The target is a response regulator receiver protein from Desulfotignum: MKIILVDDETKFINMLARRLSLRGLDADVAYSGEQALEKAAQTRYDIAVLDMKMPGMSGLALKNKLLKKLPDIKFIFVTGHGGVDKNGNSDLSEEIFLAKPLNIDTLIDTIQQQIHPHK

Our starting design is a 118-residue nanobody, numbered straight along its chain rather than by an antibody convention: QVQLQESGGGLVQPGGSLRLSCIASGRSLIPYAMGWFRQVPGKERTFVSGIEWESGSTYYVNSVKGRFTISRDRAKNTVYLQMNSLKPEDTAVYYCAADYYNGAENYWGQGTQVTVSS

Predicted starting complex, target first:
């Protein structure tokens, strides 16, 4: 299983990758949507963890571009506050959202549920 | 600064056992987690085992489950890897790693060689 973590807050996303690695979860980091797309051209990812608000390319825009390259990829969105219009966007109604500050145990459980949906 | 010192590597026959130790020292002595990675020449480091420091929850790569056991001694700031039923495929440099909230990257030891050969 291969994970990509996308967030422009470099200190935060590097810490998250570090925490995942010691639980045996292999994750690449990208600091922008463009970098994420470049990495997705070289590596197949099973899960993308996307920050919703990033300069240049939003998490939603990145999701749509990643699906073109990796149609089986699963998504987990991370949001800092209620700037996300979940009720008005049908593309977002099926998505998983986790709030910042992110609980690492919750993220790991969510990742494992995406890969092993039973139990 | 945190310093990690591994020990316990060596040469062993297939089916044998080794116990690796890693002592953490420095200003921040309460990690979030510690664990072990291994590296074969020409390849990237790969995860072997990890342990969460406070909870004691353990994690293993599938190829070592049932053979390796990670543990920690909180009083000594030490993590251990008991390696049983060793196979030639386990031959690698083993690195201790520690995750502290205040760091941007894992702290790493200098590595200890494990060689499994008849």
């Amino acid at each position: 299983m291969k994970i990509i973590l996308v967030d422009d807050e470099t200190k935060f996303i590097n810490m998250l990758a570090r925490r995942l690695s010691l639980r045996g979860l292999d994750a690449d980091v990208a600091y922008s949507g463009e970098q994420a797309l470049e990495k997705a051209a070289q590596t197949r990812y099973d899960i993308a963890v996307l920050d919703m608000k990033m300069p240049g390319m939003s998490g939603l825009a990145l999701k749509n571009k990643l699906l073109k390259k990796l149609p089986d990829i699963k998504f987990i969105f991370v949001t800092g506050h209620g700037g996300v219009d979940k009720n008005g966007n049908s593309d977002l109604s099926e998505e998983i959202f986790l709030a910042k500050p992110l609980n690492i145990d919750t993220l790991i459980d969510t990742i494992q549920q995406q890969i092993h949906p039973h139990k | 600064q945190v310093q990690l010192q591994e020990s316990g590597g060596g040469l062993v026959q297939p089916g044998g056992s080794l116990r690796l130790s890693c002592i953490a020292s420095g200003r921040s002595l309460i990690p979030y987690a510690m664990g072990w990675f291994r590296q074969v020449p020409g390849k990237e480091r790969t995860f072997v085992s990890g342990i969460e420091w406070e909870s004691g929850s353990t994690y293993y790569v599938n190829s070592v489950k049932g053979r390796f056991t990670i543990s920690r001694d909180r009083a000594k700031n030490t993590v251990y890897l008991q390696m049983n039923s060793l196979k030639p495929e386990d031959t690698a440099v083993y690195y201790c790693a520690a995750d502290y909230y205040n760091g941007a990257e894992n702290y790493w030891g200098q590595g200890t060689q494990v060689t499994v050969s008849s």

Every structure here is a model, and every effect on binding an estimate that no experiment has tested.

The nanobody sits against a target helix carrying R18, R19, S21, L22 and R23. Its A33 and framework residues F37 and F47 gather around the target's L22. From CDR3, D99 forms salt bridges with R18 and R19, and N106 hydrogen-bonds to S21. Meanwhile the binder's Y32, E52 and Y59 meet R23, with E52 forming a salt bridge but also lying near the like charge of target D105. We compare each variant with the incumbent, the best design so far.

## Variant 1

With G50L and E105Y, the nanobody is predicted to bind far worse. Originally, G50 in CDR2 grazes target L22, and E105 in CDR3 grazes target R18. Both become bulkier, so crowding is plausible, but the model finds no reliable placement to inspect.

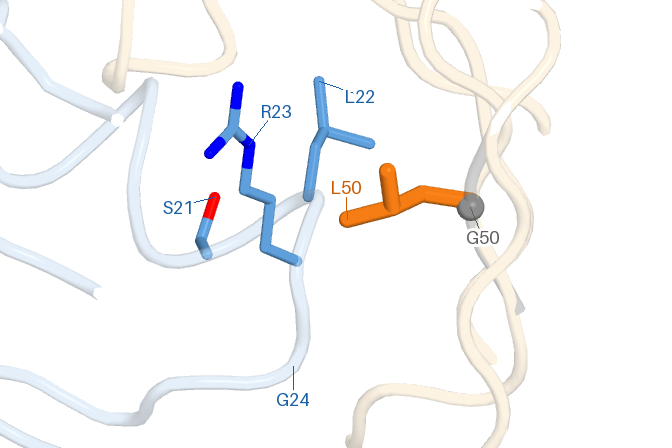
G50L overlaid on the earlier pose near target L22 and R23, with the old side chain gray, the new one orange and target residues blue. Each close-up shows one of several predicted models, with close polar atoms joined by dashes; the text counts only contacts that most of the models share.

## Variant 2

Y59W and N106L come out ahead in the prediction, and the pair is carried forward. In CDR2, Y59 rests on target R23; tryptophan also covers L22 and G24 and hydrogen-bonds to the L22 backbone. Leucine at 106 gives up the hydrogen bond to target S21 but extends its packing from R18 to M15 and R19. Methionine and the carbon stems of arginines offer a greasy surface that plausibly suits leucine.

The pose also shifts: binder D99 gains a salt bridge to R23, while Y32 loses its hydrogen bond there. We cannot divide the credit between the substitutions.

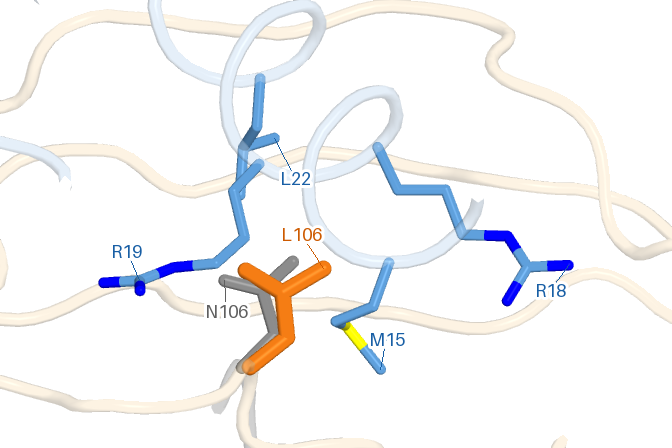
N106L among target M15, R18, R19 and L22, with the old binder overlaid on the new pose.

## Variant 3

A33M, W59L and L106F are strongly disfavored by the calculation, which yields no dependable complex. In the incumbent, A33 of CDR1 lies against target L22, W59 bonds to that residue's backbone, and L106 covers the helix. Leucine cannot donate tryptophan's hydrogen bond, and the two enlarged side chains may not fit.

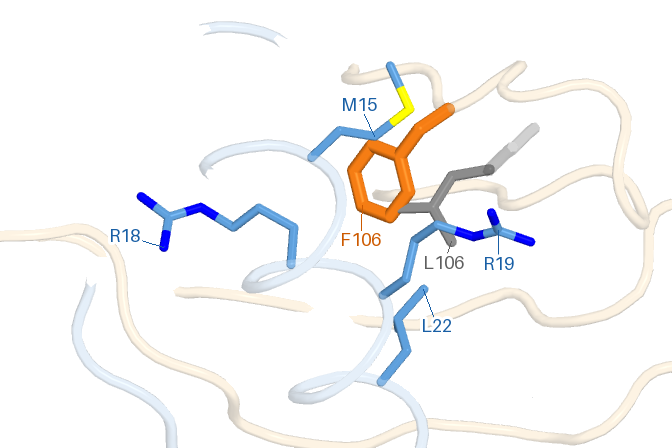
L106F beside target M15, R18, R19 and L22.

## Variant 4

The CDR3 substitutions G103A, E105Y and L106K are predicted to be highly deleterious, and the pose becomes uncertain. The incumbent's G103 makes a backbone hydrogen bond to target R19, which E105 only brushes. Alanine may restrict that backbone, while lysine at 106 would bring a positive charge up against two target arginines.

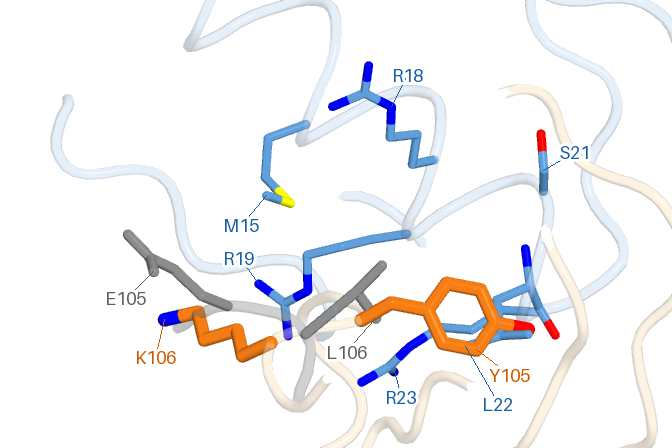
L106K and E105Y overlaid on the earlier pose near target M15, R18 and R19.

## Variant 5

Combining D99E with G103N gives a design predicted to bind much more weakly, with no trustworthy pose. Binder D99 bridges target R19 and R23, and G103 holds R19 through its backbone. Glutamate keeps the charge but adds a carbon, so reach may matter; losing glycine's flexibility could equally be responsible.

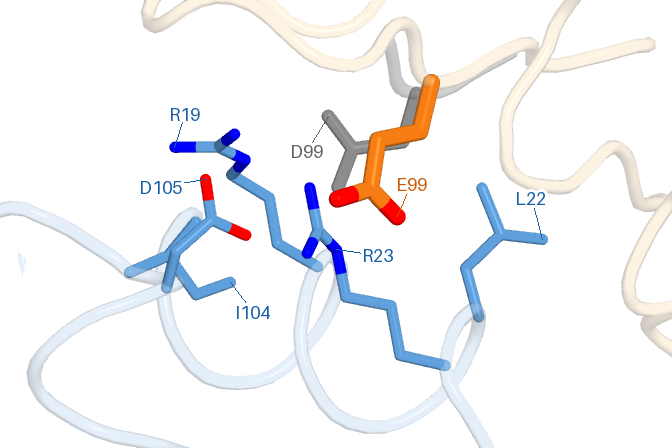
D99E overlaid on the earlier pose near target R19 and R23.

## Variant 6

D99F and Y100W fall far behind in the prediction. The model cannot settle on a complex, but phenylalanine necessarily forfeits D99's salt bridges to target R19 and R23. Since Y100 only skims those arginines, the missing charge is the likelier cause.

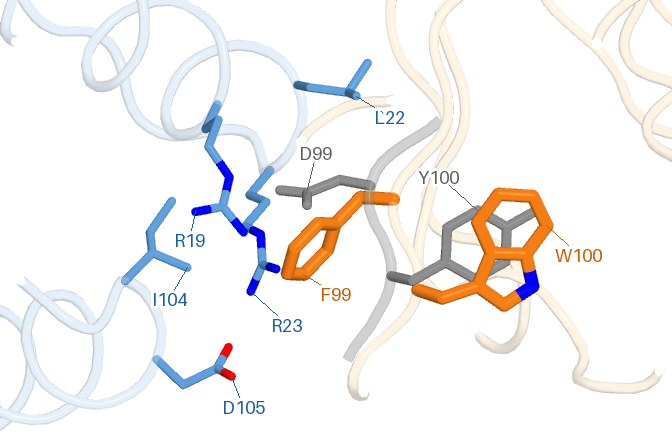
D99F and Y100W overlaid on the earlier pose near target R19 and R23.

## Variant 7

For A97L with D99Y, the calculation predicts much worse binding and offers no clear placement. Leucine adds bulk at the base of CDR3, where A97 just reaches target L22. Tyrosine can form hydrogen bonds, but it lacks the charge that pairs aspartate with target R19 and R23.

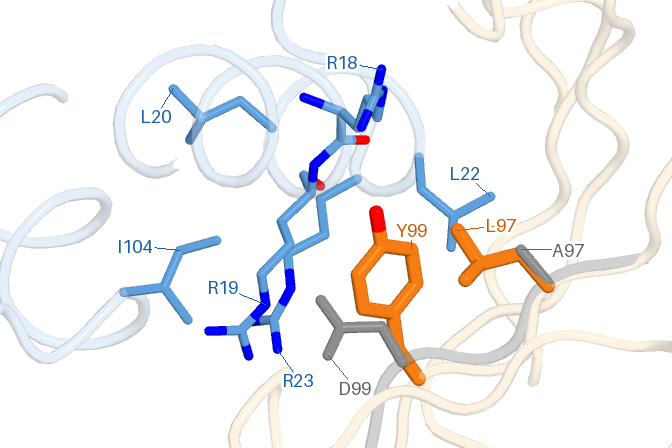
D99Y and A97L overlaid on the earlier pose near target R19, L22 and R23.

## Variant 8

G35A and E105S are predicted to bind far worse, leaving the docking unresolved. G35 in CDR1 has only a glancing contact with target L22, as binder E105 does with R19, so the contacts do little to explain this. Perhaps there is no room for a methyl group at 35, or the lost negative charge matters near so many arginines.

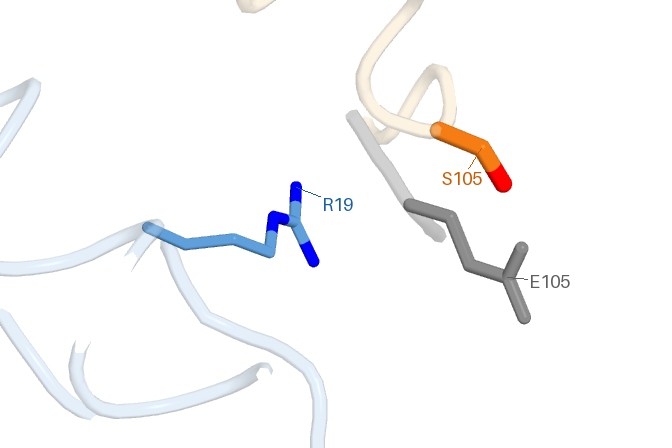
E105S overlaid on the earlier pose beside target R19.

## Variant 9

The calculation heavily disfavors A33I with Y100F and produces no convincing pose. Y100, at the fringe of target R19 and R23, loses only a hydroxyl. A33 already sits against target L22, so I suspect the branched isoleucine crowds it, although the pairing prevents a firm conclusion.

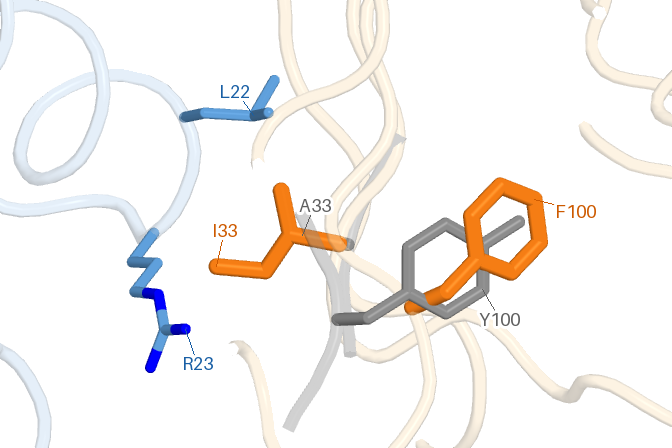
A33I and Y100F overlaid on the earlier pose near target L22 and R23.

## Variant 10

Y32T and E52I are predicted to bind more tightly, and this design becomes the incumbent. In CDR1, tyrosine's packing on target R23 gives way to a hydrogen bond from threonine. In CDR2, E52 no longer has a steady partner, whereas isoleucine packs on R23. Binder A33 now reaches that arginine too.

Together the substitutions seem to suit arginine's two characters, a polar tip and a nonpolar stem, though neither is tested alone.

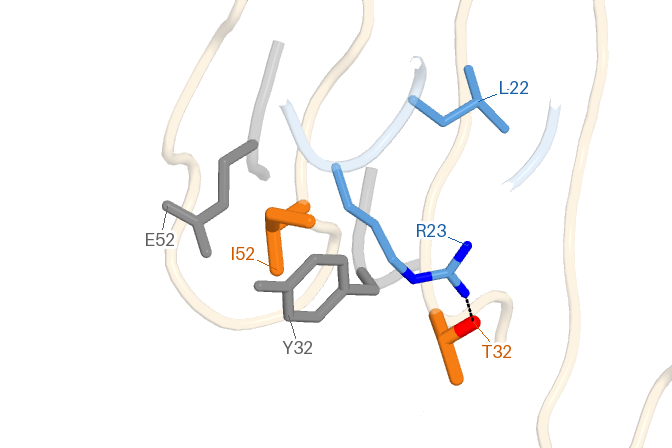
Y32T and E52I beside target L22 and R23.

## Variant 11

I51Y, D99Q and A104W together are predicted to be very deleterious, and no reliable complex emerges. Large rings replace binder I51, which grazes target L22, and binder A104, which grazes M15 and R19. Glutamine stays polar but cannot make D99's salt bridges. Either added bulk or lost charge could explain the result.

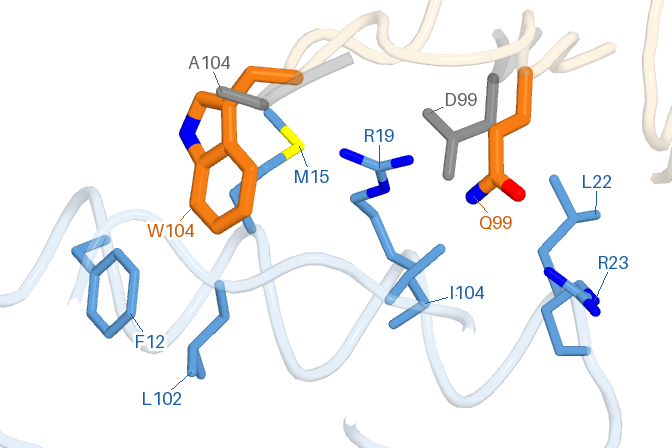
D99Q and A104W near target M15, R19 and R23.

## Variant 12

D99Y paired with G103N comes out far behind in the prediction, without a credible pose. Both positions hold target R19 in the incumbent, D99 by charge and G103 by a backbone hydrogen bond. Disturbing them together probably loosens CDR3's grip, and D99's bridge to R23 goes as well.

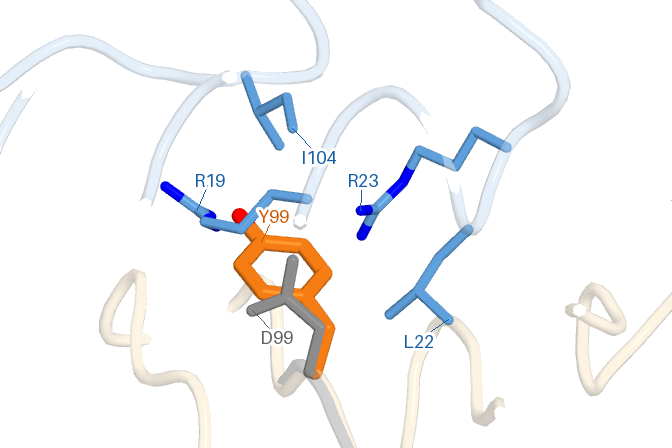
D99Y overlaid on the earlier pose near target R19 and R23.

## Variant 13

With D99E and E105W, predicted binding is much weaker. Here we can inspect a pose, and it is a different one. E99 lies against target R19 and L22 but forms neither of aspartate's salt bridges. W105 finds no steady partner, where E105 brushed target M15. Keeping a negative charge at 99 therefore does not guarantee the pairing, although tryptophan may be what moves the binder.

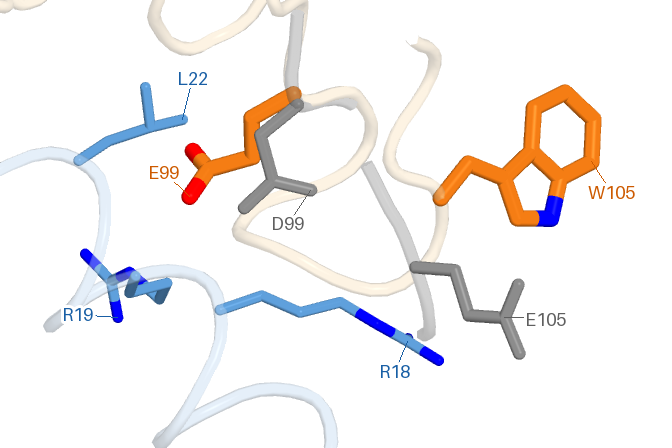
D99E and E105W near target R18, R19 and L22, with the old binder overlaid on the new pose.

## Variant 14

G50A and L106I are strongly disfavored by the calculation. Alanine makes firmer contact with target L22 than glycine does, but I106 keeps only R18 and L22, losing leucine's contacts with M15 and R19. The pose shifts, and although binder D99 gains a salt bridge to R18, both T32 and A33 let go of R23. Isoleucine branches closer to the backbone and may cover this helix less well; alternatively, A50 may nudge the binder aside.

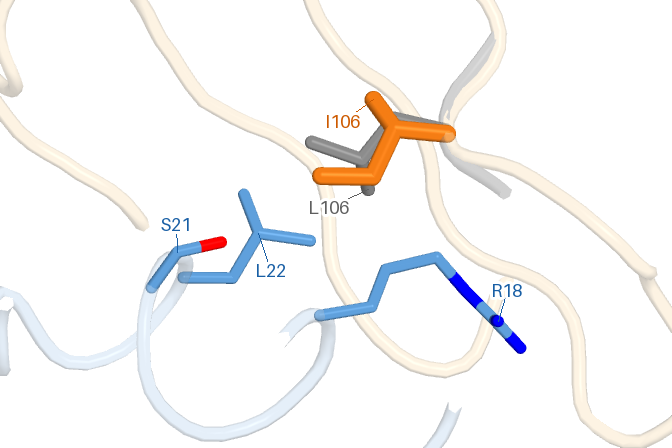
L106I near target R18, S21 and L22, with the old binder overlaid on the new pose.

## Variant 15

W59Y, Y100M and Y101V are predicted to be beneficial, and all three pass into the incumbent. The restored Y59 rests on target R23 and G24, just as tryptophan does by this stage. Binder position 100 has no steady contact before or after, and position 101 loses a faint one with target D105. The contacts do not explain the gain, though the return to tyrosine suggests that tryptophan is not essential.

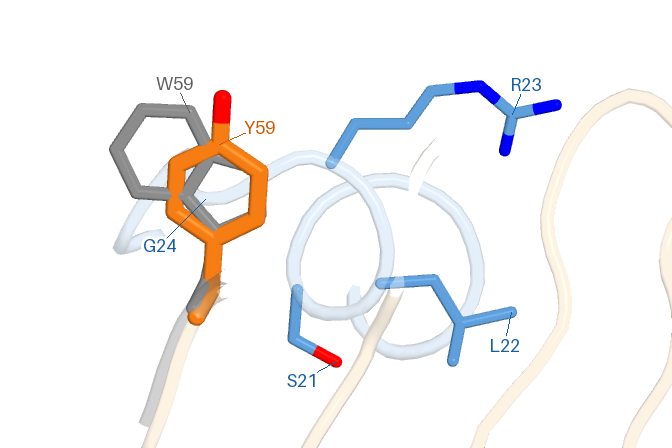
W59Y beside target L22, R23 and G24.

## Variant 16

T32H, A104G and L106W are predicted to bind far more weakly. Histidine keeps threonine's hydrogen bond to target R23 and adds packing on R19, while the backbone bond from binder position 104 moves from R19 to R18. Despite its size, W106 covers only R18 and L22, losing M15 and R19.

The pose shifts, separating binder A33 from R23 and F37 from R18. Variant 14 shows those same losses, which suggests that leucine at 106 helps position the whole interface.

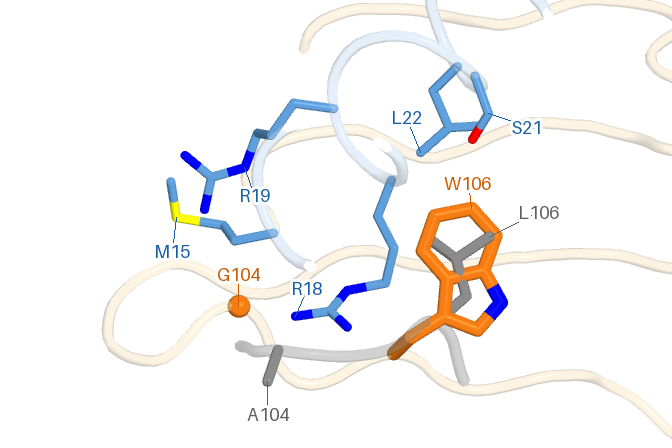
L106W and A104G near target M15, R18 and R19, with the old binder overlaid on the new pose.

## Variant 17

The prediction puts A33V, G35L and D99E far behind the incumbent and leaves their pose in doubt. A33 touches target L22 and R23, and G35 lies at the edge of L22, so enlarging both may deny that leucine its space. Glutamate may also misplace the charge that bridges R19 and R23.

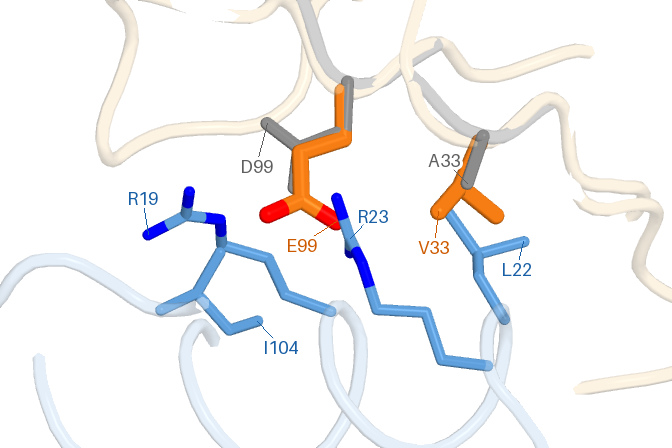
D99E and A33V overlaid on the earlier pose near target R19, L22 and R23.

## Variant 18

G35V with G103R is predicted to bind much worse, with no settled placement. Valine adds bulk where G35 grazes target L22. Arginine replaces the glycine whose backbone bonds to target R19, possibly constraining the loop while bringing positive charge toward an already positive surface.

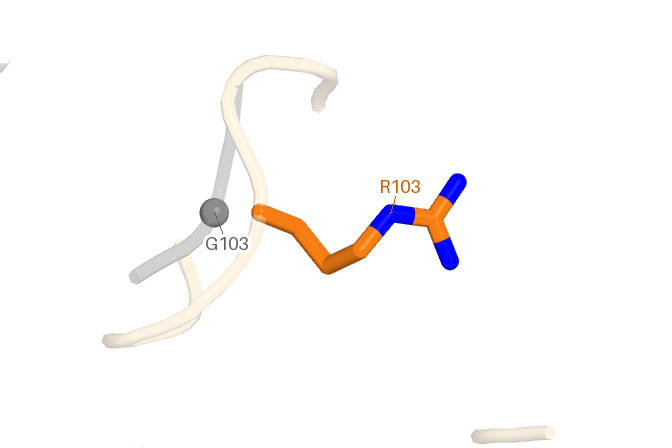
G103R overlaid on the earlier pose, with no target residue close enough to be drawn.

## Variant 19

G35D and L106I are predicted to be severely deleterious, and the model gives no dependable complex. Aspartate would put a charge beside the target's nonpolar L22, where glycine makes only light contact. Isoleucine alters the side chain spanning target M15, R18, R19 and L22. Either could be costly.

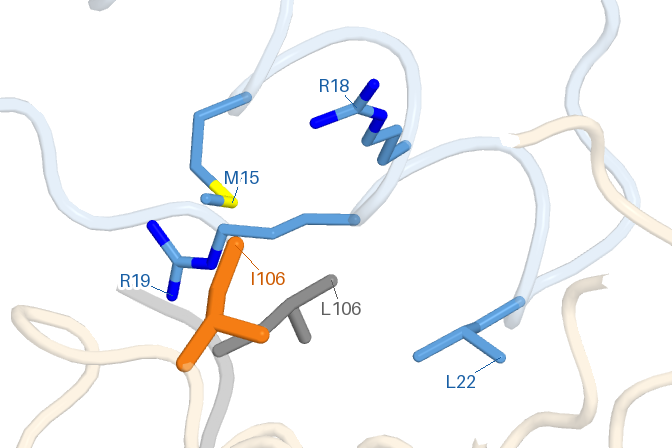
L106I overlaid on the earlier pose among target M15, R18, R19 and L22.

## What the predictions favor

The best design overall is variant 15: QVQLQESGGGLVQPGGSLRLSCIASGRSLIPTAMGWFRQVPGKERTFVSGIIWESGSTYYVNSVKGRFTISRDRAKNTVYLQMNSLKPEDTAVYYCAADMVNGAELYWGQGTQVTVSS

It carries Y32T, E52I, Y100M, Y101V and N106L. It is predicted to bind far better than the start, and its modeled interface is confident.

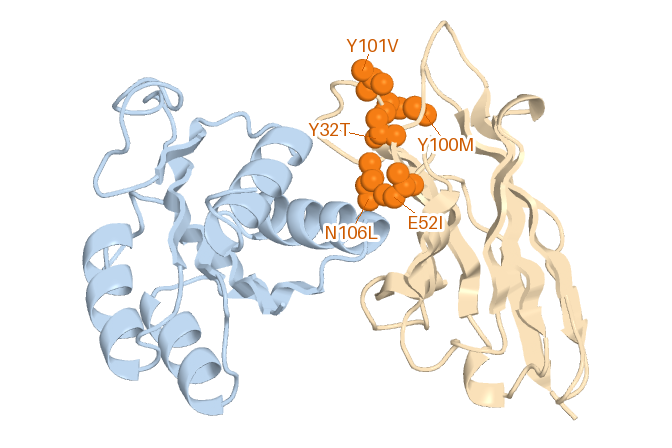
The whole final complex, with the target pale blue, the binder pale orange and side chains that differ from the start as orange spheres.

The predictions favor a binder that meets the target's arginines with both polar and nonpolar groups. Aspartate at binder position 99 bridges R19 and R23, while the backbones of G103 and A104 hold R19. Around R23, the preferred combination is a hydrogen-bonding threonine at 32, a nonpolar isoleucine at 52 and an aromatic ring at 59. Leucine at 106 spans M15, R18, R19 and L22, and framework F37, F47 and W108 complete the packing around R18 and L22.

The calculations argue against enlarging binder A33, G35 or G50 near target L22, and against replacing D99, G103 or L106, even with close relatives. Variants that alter E105, which ends up against target M15, also fare poorly. Because substitutions always come in groups, these are recurring patterns rather than isolated effects. For this helix, the predictions favor a well-placed negative charge, closely fitted nonpolar side chains and room for the target's leucine.